Biochemist: A tryptophan in a loop near the C-terminus stands out in this site. The target is a cupin domain-containing protein from Micrococcales, and the binder is a nanobody.

Target sequence: MRQSTTNGPIDYRNDGEWGPAYLLRTDSLDLGVVRLRPGDLVDNHYHEHCDESFVVLEGECTLWTDMSRRSTMRQGEVYSCAPGERHCVVNESDADCRFVFIKSPPSPGDTIPDAWLPPRAADAG

Starting nanobody: EVQLVESGGGVVQPGGSLRLSCAASGFTISEYVMYWYRQAAGIERELIASITSGGRTRYADSVKGRFTISRDNSENTMYLQMNSLRAEDTGLYYCVKGSSPGGFLVGTLKYLHWGQGTLVTVSS

In silico complex, binder last:
């Protein structure tokens, strides 16, 4: 049995403050949490070999899929992107957003950027 | 200080060609995803082409086969070669620097930088 937590101090990638943090890494999945401050984003990308799923813990954020479909991910909602499905997550709100991500199966080096910006990016500047 | 200066816009007849340039300073162009956007009057900005730090390119369907994005790292400059121009290509063309360096997935929108734009007019 392995234990971790999304509650309490988390060492997020960007200076301990924001971005991803991996919490569990097994042979079957990677699971972590992302903190996005207002205006932070996960750039558009896809995976060739894994599903990536999202569960919002606090706040809300925008999920763009296949560079066209916009969804607002809210607490308690579950989203999943299949292999090949492009996705971009942006915090368009005034408050922090935290969400769990799950990649299954683990696929090192399988994050493939596909350069695209959400339509509202110019209005944020 | 990051700066992006577009040039090469002008008036051209349908079927003609133009080459846009985007001179960058304050950062190394090859380390970031770079974009070309265009905006016609009364329409939202449209992403037309992009190039990743690794050199992978992407094009909007409306320009695929007619436009080519490229860069010259020694001049820190990005280009858009536009061939077989059509009236619907008329608009203000913007160079855009991405929000994070290549190889890092997470960035912030306040670090996006937009150029001032260069006008392309396709008319008879």
């Amino acid at each position: 049995m392995r234990q971790s937590t999304t509650n309490g101090p988390i060492d997020y990638r960007n200076d301990g403050e924001w971005g991803p943090a991996y919490l569990l890494r097994t042979d079957s999945l990677d699971l972590g949490v992302v903190r996005l401050r207002p205006g932070d984003l996960v750039d558009n990308h896809y995976h060739e070999h894994c599903d990536e799923s999202f569960v919002v813990l606090e706040g809300e954020c925008t999920l763009w899929t296949d560079m066209s479909r916009r969804s607002t991910m809210r607490q308690g909602e579950v989203y999943s992107c299949a292999p090949g499905e492009r996705h971009c997550v942006v915090n368009e709100s005034d408050a922090d957003c935290r969400f769990v991500f799950i990649k299954s199966p683990p696929s090192p080096g399988d994050t493939i950027p596909d350069a695209w910006l959400p339509p509202r990016a110019a209005d944020a500047g | 200080e990051v700066q992006l200066v577009e040039s090469g816009g002008g008036v051209v007849q349908p079927g003609g060609s133009l080459r846009l340039s985007c001179a960058a300073s304050g950062f190394t162009i090859s380390e970031y995803v770079m974009y070309w956007y265009r905006q016609a009057a009364g329409i939202e900005r449209e992403l037309i082409a992009s190039i990743t730090s690794g050199g992978r390119t992407r094009y909007a369907d409306s320009v695929k086969g007619r436009f080519t994005i490229s860069r010259d790292n020694s001049e820190n400059t990005m280009y858009l070669q536009m061939n077989s121009l059509r009236a619907e290509d008329t608009g203000l063309y913007y160079c855009v620097k991405g929000s994070s360096p290549g190889g890092f997935l997470v960035g912030t929108l306040k670090y996006l930088h937009w150029g001032q734009g260069t006008l392309v007019t396709v008319s008879s």

How do they meet?

Structural biologist: Every structure and outcome here is a prediction, with no affinity measurement behind it. Numbering runs sequentially along each chain, without an antibody scheme. That tryptophan is target W116, and the binder's Y35 lies against it and its neighbours A115 and L117. The binder's CDR3 runs along a second stretch, making backbone hydrogen bonds to target G39, L41 and D43.

Biochemist: What happens with F104S and L112I, both in CDR3?

Structural biologist: This design comes out far ahead of the start in the prediction and becomes the incumbent, the one we build on and compare against. Residue 104 only grazes target D43 before and after, and residue 112 stays against target L117. In the binder's framework, R45 gains a hydrogen bond to the target's A122 backbone, while Y37 leaves L117. These shifts don't explain so large a gain.

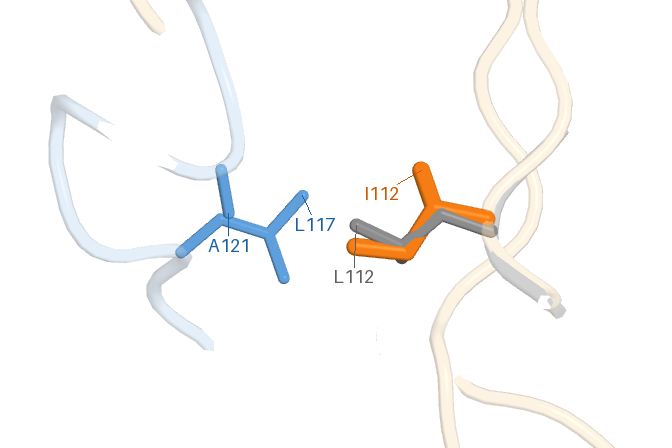
L112I beside target L117 and A121, with the old side chain gray, the new one orange and target residues blue. The close-ups each come from a single predicted structure, whose polar contacts are dashed; the description keeps to bonds found in a majority of the models.

Biochemist: And L105R with L109M, in the same loop?

Structural biologist: The pair comes out behind in the prediction, so the incumbent stays. Both positions keep their backbone hydrogen bonds, but R105 loses target V42 and H45, and M109 loses target L41 and A121. Leucine may fit these partly nonpolar surfaces better than longer, more flexible chains, though either mutation could be responsible.

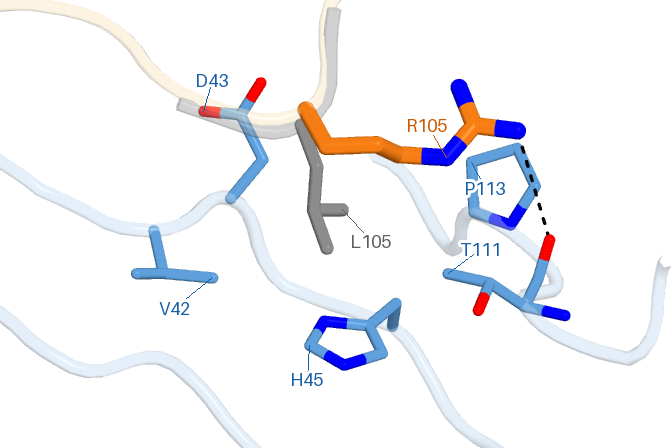
L105R among target V42, D43, H45, T111 and P113.

Biochemist: What about S99A alone, earlier in CDR3?

Structural biologist: In the prediction it comes out ahead, and it is carried forward. The serine hydrogen-bonds to target D43, whereas alanine gives that up and just brushes target L41. The binder's S100 already bonds to D43, so another hydroxyl may not repay the cost of shedding its water beside a leucine.

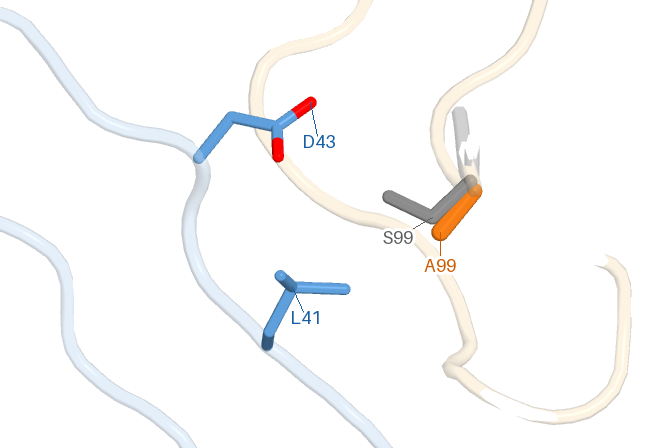
S99A next to target L41 and D43.

Biochemist: How do V106L and L109D fare in CDR3?

Structural biologist: They come out far behind, with no reliable predicted placement on the target. In the incumbent, V106 rests on target W18 and P20, and L109 on target G39, L41, V90 and A121. Burying a carboxylate in that greasy patch is probably costly, but the larger residue at 106 may contribute.

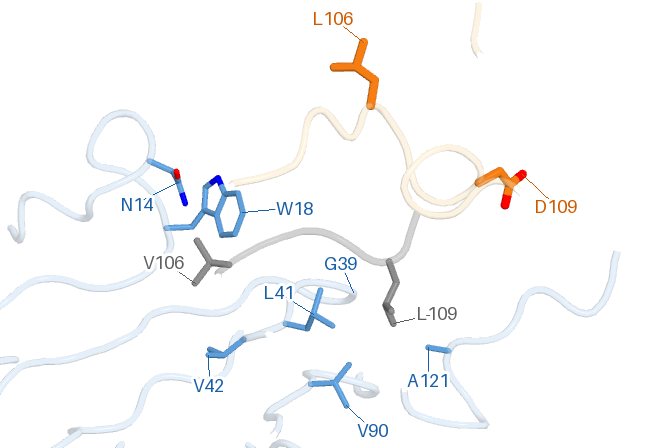
L109D and V106L laid onto the earlier design's pose, near target W18, G39, L41, V90 and A121.

Biochemist: Suppose we combine Y35E in CDR1 with L109E.

Structural biologist: That also comes out far behind in the prediction, and its docking is too uncertain to read contacts from. It replaces both the ring lying along target A115 to L117 and the leucine beside target V90. I infer that at least one of these nonpolar surfaces tolerates an acid poorly.

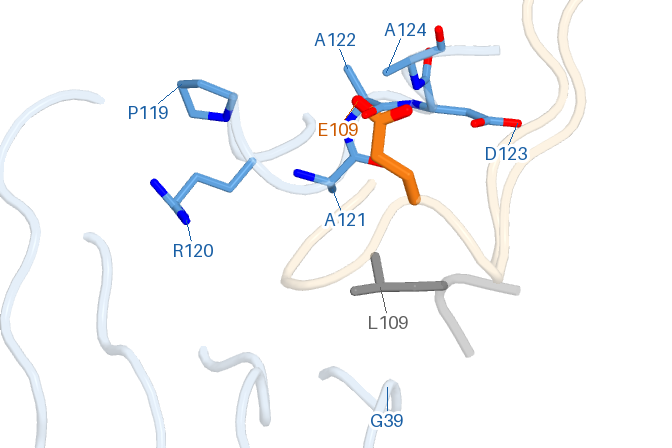
L109E laid onto the earlier design's pose, with target G39 and P119 through A124.

Biochemist: What if L105R is paired with the reversion I112L?

Structural biologist: The prediction puts that design far behind. Arginine again keeps the backbone bond to target D43 and loses V42 and H45. Residue 112 still meets target L117, while the binder's L109 slips off target V90. Both R105 designs trail, which casts suspicion on arginine without isolating it.

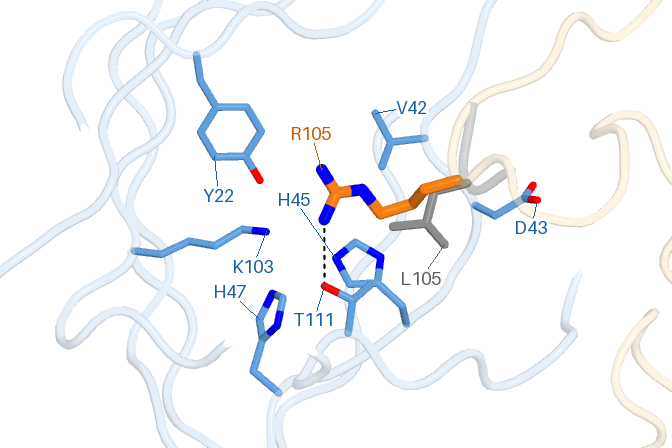
L105R with target residues including V42, D43, H45, K103 and T111.

Biochemist: And Y35R together with S100N in CDR3?

Structural biologist: This one comes out far behind, without a trustworthy model of the complex. It removes the tyrosine against the target's W116 loop and the hydroxyl that bonds to target D43. A charge at 35 plausibly suits that loop poorly, though I can't separate the two mutations.

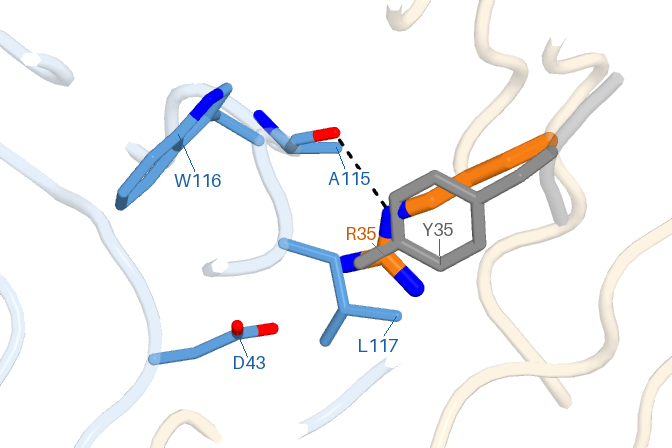
Y35R with target D43, A115, W116 and L117.

Biochemist: What do I29F and S30G do in CDR1?

Structural biologist: They come out ahead in the prediction and join the incumbent. Neither position touches the target consistently, before or after. Elsewhere, binder R45 gains a salt bridge to target D123, binder T52 meets target P113, and binder I112 reaches target A122. The effect looks indirect, perhaps through the shape of CDR1.

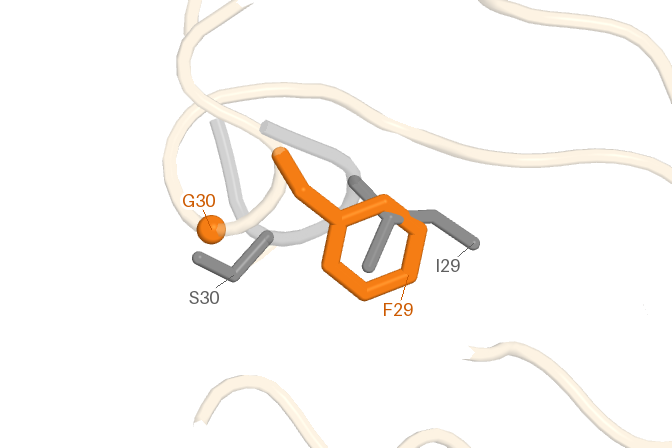
I29F and S30G, with no target residue close enough to draw.

Biochemist: How about V33A in CDR1 with T108S in CDR3?

Structural biologist: The design comes out ahead, making it the new incumbent. A33 retains only a glancing contact with target A115. At 108, the hydrogen bond moves from target D40 to the backbone of G39. Binder S100 settles against target D43 and binder L105 reaches target P113, although the salt bridge to D123 goes and binder K110 nears the like-charged target R37. Smaller side chains may let CDR3 seat better, but neither mutation earns the credit alone.

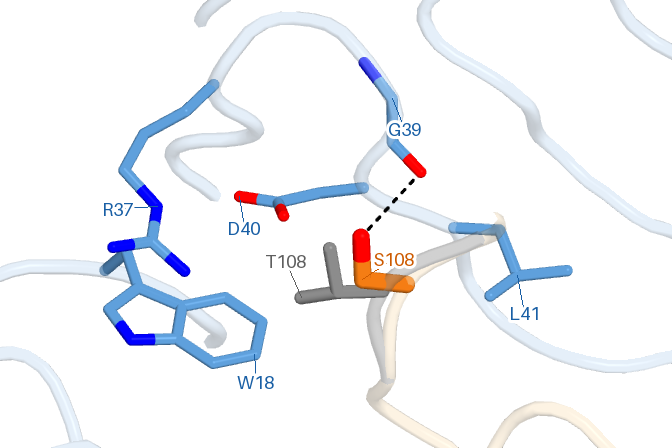
T108S near target W18, R37, G39, D40 and L41.

Biochemist: What does Y35I do by itself?

Structural biologist: It comes out about level in the prediction, and the incumbent keeps tyrosine. Isoleucine holds on to target L117 while giving up A115 and W116. That suggests nonpolar contact with L117 matters more here than an aromatic ring.

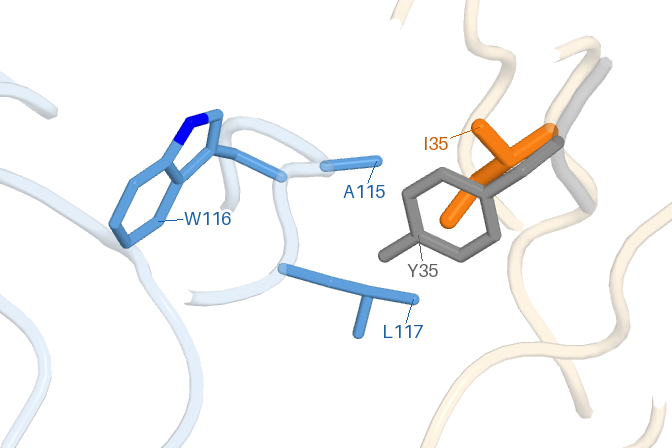
Y35I beside target A115, W116 and L117.

Biochemist: And S50M in CDR2 with L105V?

Structural biologist: Together they fall far behind in the prediction. Methionine still touches target A115 but loses serine's hydrogen bond to its backbone, and binder L47 and T52 lose target W116 and P113 respectively. V105 keeps most of leucine's contacts, apart from the packing against target D43. Crowding at 50 is plausible, though the shorter valine could also matter.

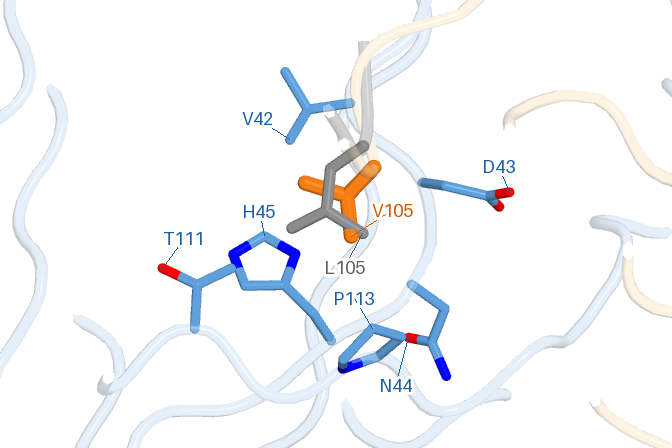
L105V among target V42, D43, N44, H45, T111 and P113.

Biochemist: Where does Y35W land?

Structural biologist: Far behind the incumbent in the prediction. Tryptophan touches target W116 but loses A115 and L117, and binder T52 and L105 both leave target P113. Binder Y37 picks up L117 without rescuing the design. Since isoleucine is tolerated, the indole is probably too bulky for this spot.

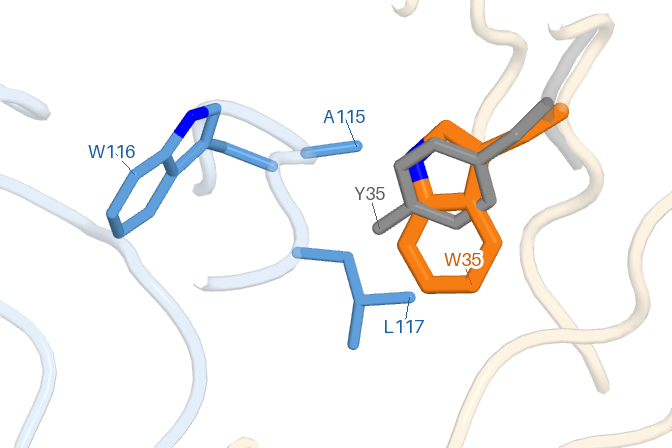
Y35W with target A115, W116 and L117.

Biochemist: What about the reversion A99S, combined with L109I?

Structural biologist: That combination comes out far behind. S99 trades contact with target L41 for the old hydrogen bond to D43, and I109 keeps target G39 and V90 but loses A121. The earlier single mutation already favors alanine at 99. Isoleucine's branching near the backbone may add a penalty at 109.

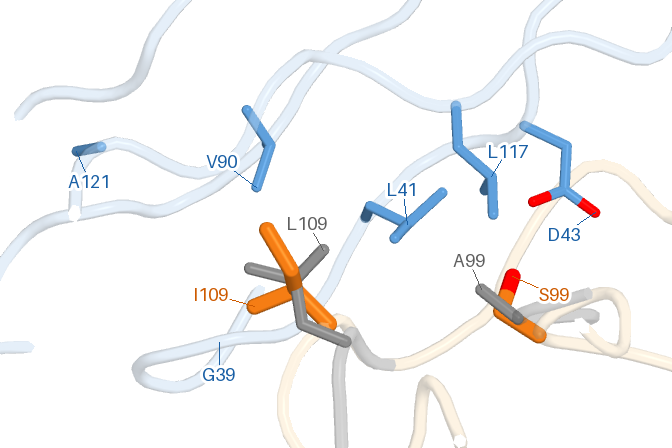
L109I and A99S with target G39, L41, D43, V90, L117 and A121.

Biochemist: How does the prediction treat V96S and G107S in CDR3?

Structural biologist: They come out far behind, and no dependable bound arrangement emerges. In the incumbent, V96 only skims target L117, while G107 pairs its backbone with target L41. A side chain at 107 might disrupt that pairing, or serine at 96 might unsettle the base of the loop.

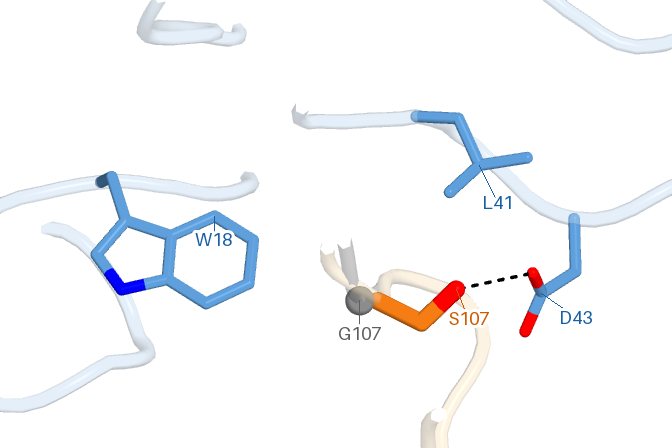
G107S near target W18, L41 and D43.

Biochemist: And A99R alone?

Structural biologist: Arginine comes out far behind in the prediction, leaving the binder's placement unresolved. Alanine sits against target L41, and the nearby target D43 apparently can't compensate for a long, charged replacement. With serine also trailing alanine, this position seems to want something small and nonpolar.

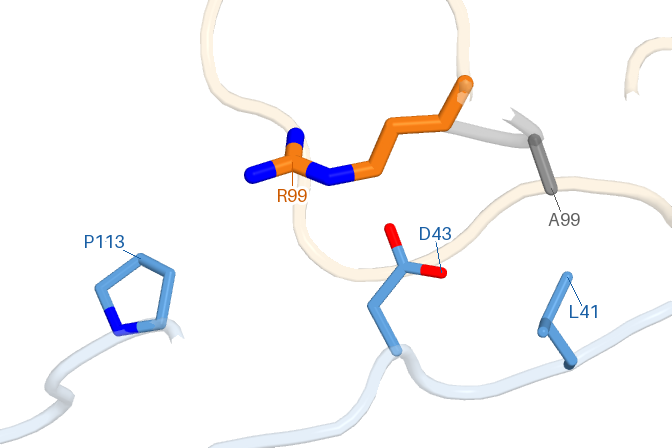
A99R with target L41, D43 and P113.

Biochemist: What follows from T52E in CDR2 with the reversion S108T?

Structural biologist: The design comes out behind. E52 keeps contact with target P113 and A115 and adds hydrogen bonds to the backbone of D114 and A115. T108 switches back from target G39 to D40, and binder S100 loses its packing against target D43. The added bonds may be offset by placing an acid beside D114, or by the reversion.

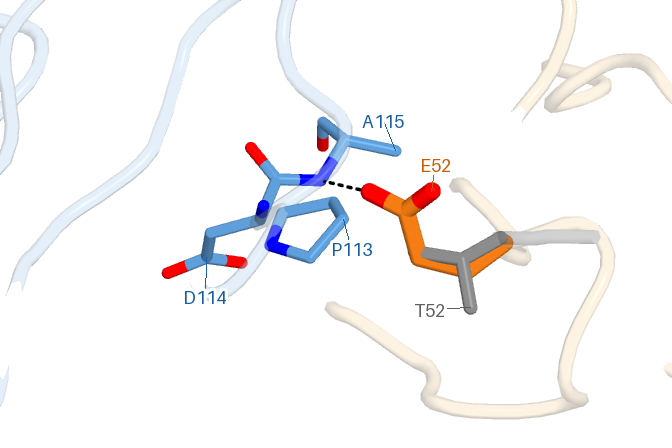
T52E beside target P113, D114 and A115.

Biochemist: Suppose Y35I comes with R58F in CDR2.

Structural biologist: In the prediction, that pair comes out far behind. I35 again touches only target L117. F58 stays against target M67 but loses the salt bridge to D114, which binder R56 takes up. Because Y35I alone is about neutral, R58F is the likely cause, by itself or in combination, and the substitute bridge seems insufficient.

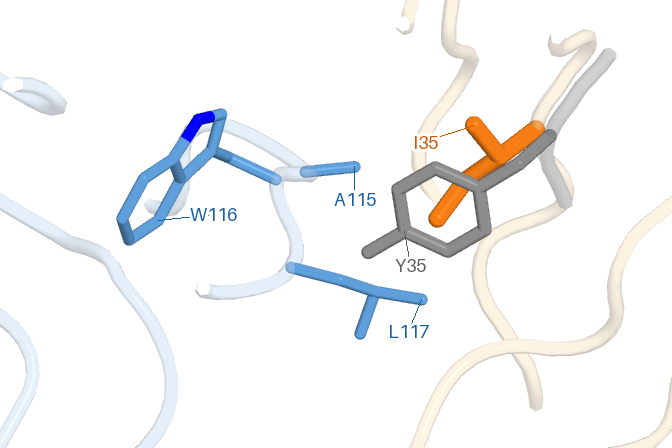
Y35I alongside target A115, W116 and L117.

Biochemist: And S50Y on its own?

Structural biologist: It comes out far behind in the prediction. Tyrosine hydrogen-bonds to target D114 but forfeits the bond to the A115 backbone. As in the methionine design, binder L47 and T52 lose target W116 and P113, and here binder R56 also loses its bond to target Y46. A large residue at 50 probably pushes the target loop out of place.

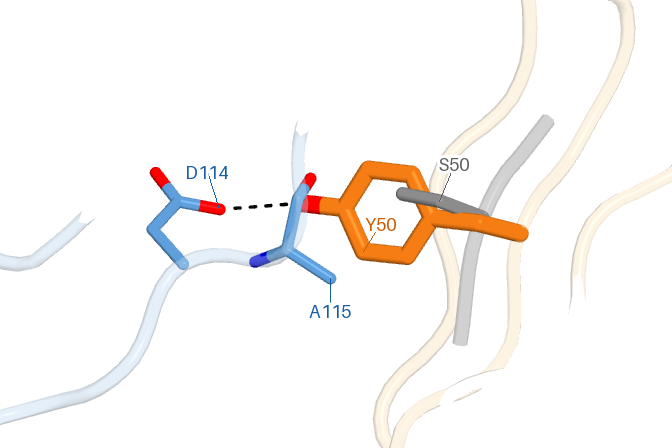
S50Y next to target D114 and A115.

Biochemist: Which design leads overall?

Structural biologist: The incumbent carrying I29F, S30G, V33A, S99A, F104S, T108S and L112I. It comes out far ahead of the start in the prediction, with a confidently modelled interface.

Its sequence: EVQLVESGGGVVQPGGSLRLSCAASGFTFGEYAMYWYRQAAGIERELIASITSGGRTRYADSVKGRFTISRDNSENTMYLQMNSLRAEDTGLYYCVKGASPGGSLVGSLKYIHWGQGTLVTVSS

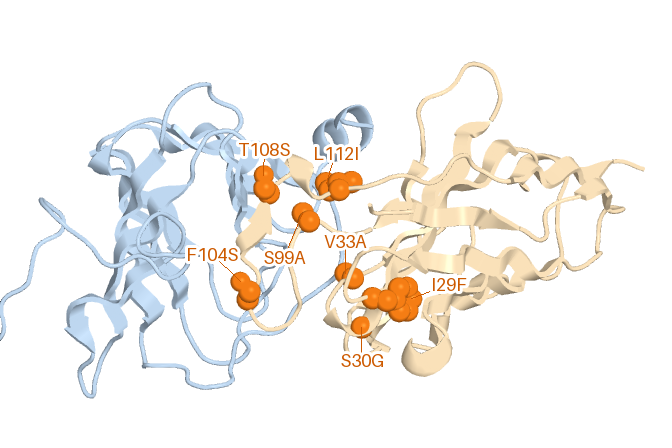
The whole final complex, with the target pale blue, the binder pale orange and side chains that differ from the start as orange spheres.

Biochemist: So what does this target want from a binder?

Structural biologist: The predictions favor a CDR3 whose backbone at 105, 107 and 109 pairs with target D43, L41 and G39. The leading design has leucines at 105 and 109, glycine at 107 and valine at 106 against target W18 and P20, though these positions only ever change alongside another. Small residues complete that face: alanine at 99 against L41, and serines at 100 and 108 bonding to D43 and G39.

Along the target's W116 loop, they favor tyrosine or isoleucine at binder position 35 to reach L117, a small serine at 50 to bond with the A115 backbone, and probably arginine at 58 opposite D114. They disfavor tryptophan at 35, bulk at 50 and arginine at 99, and, on the evidence of paired mutations, charges at 35, 105 and 109. Close fit generally seems to count for more here than an extra side-chain hydrogen bond.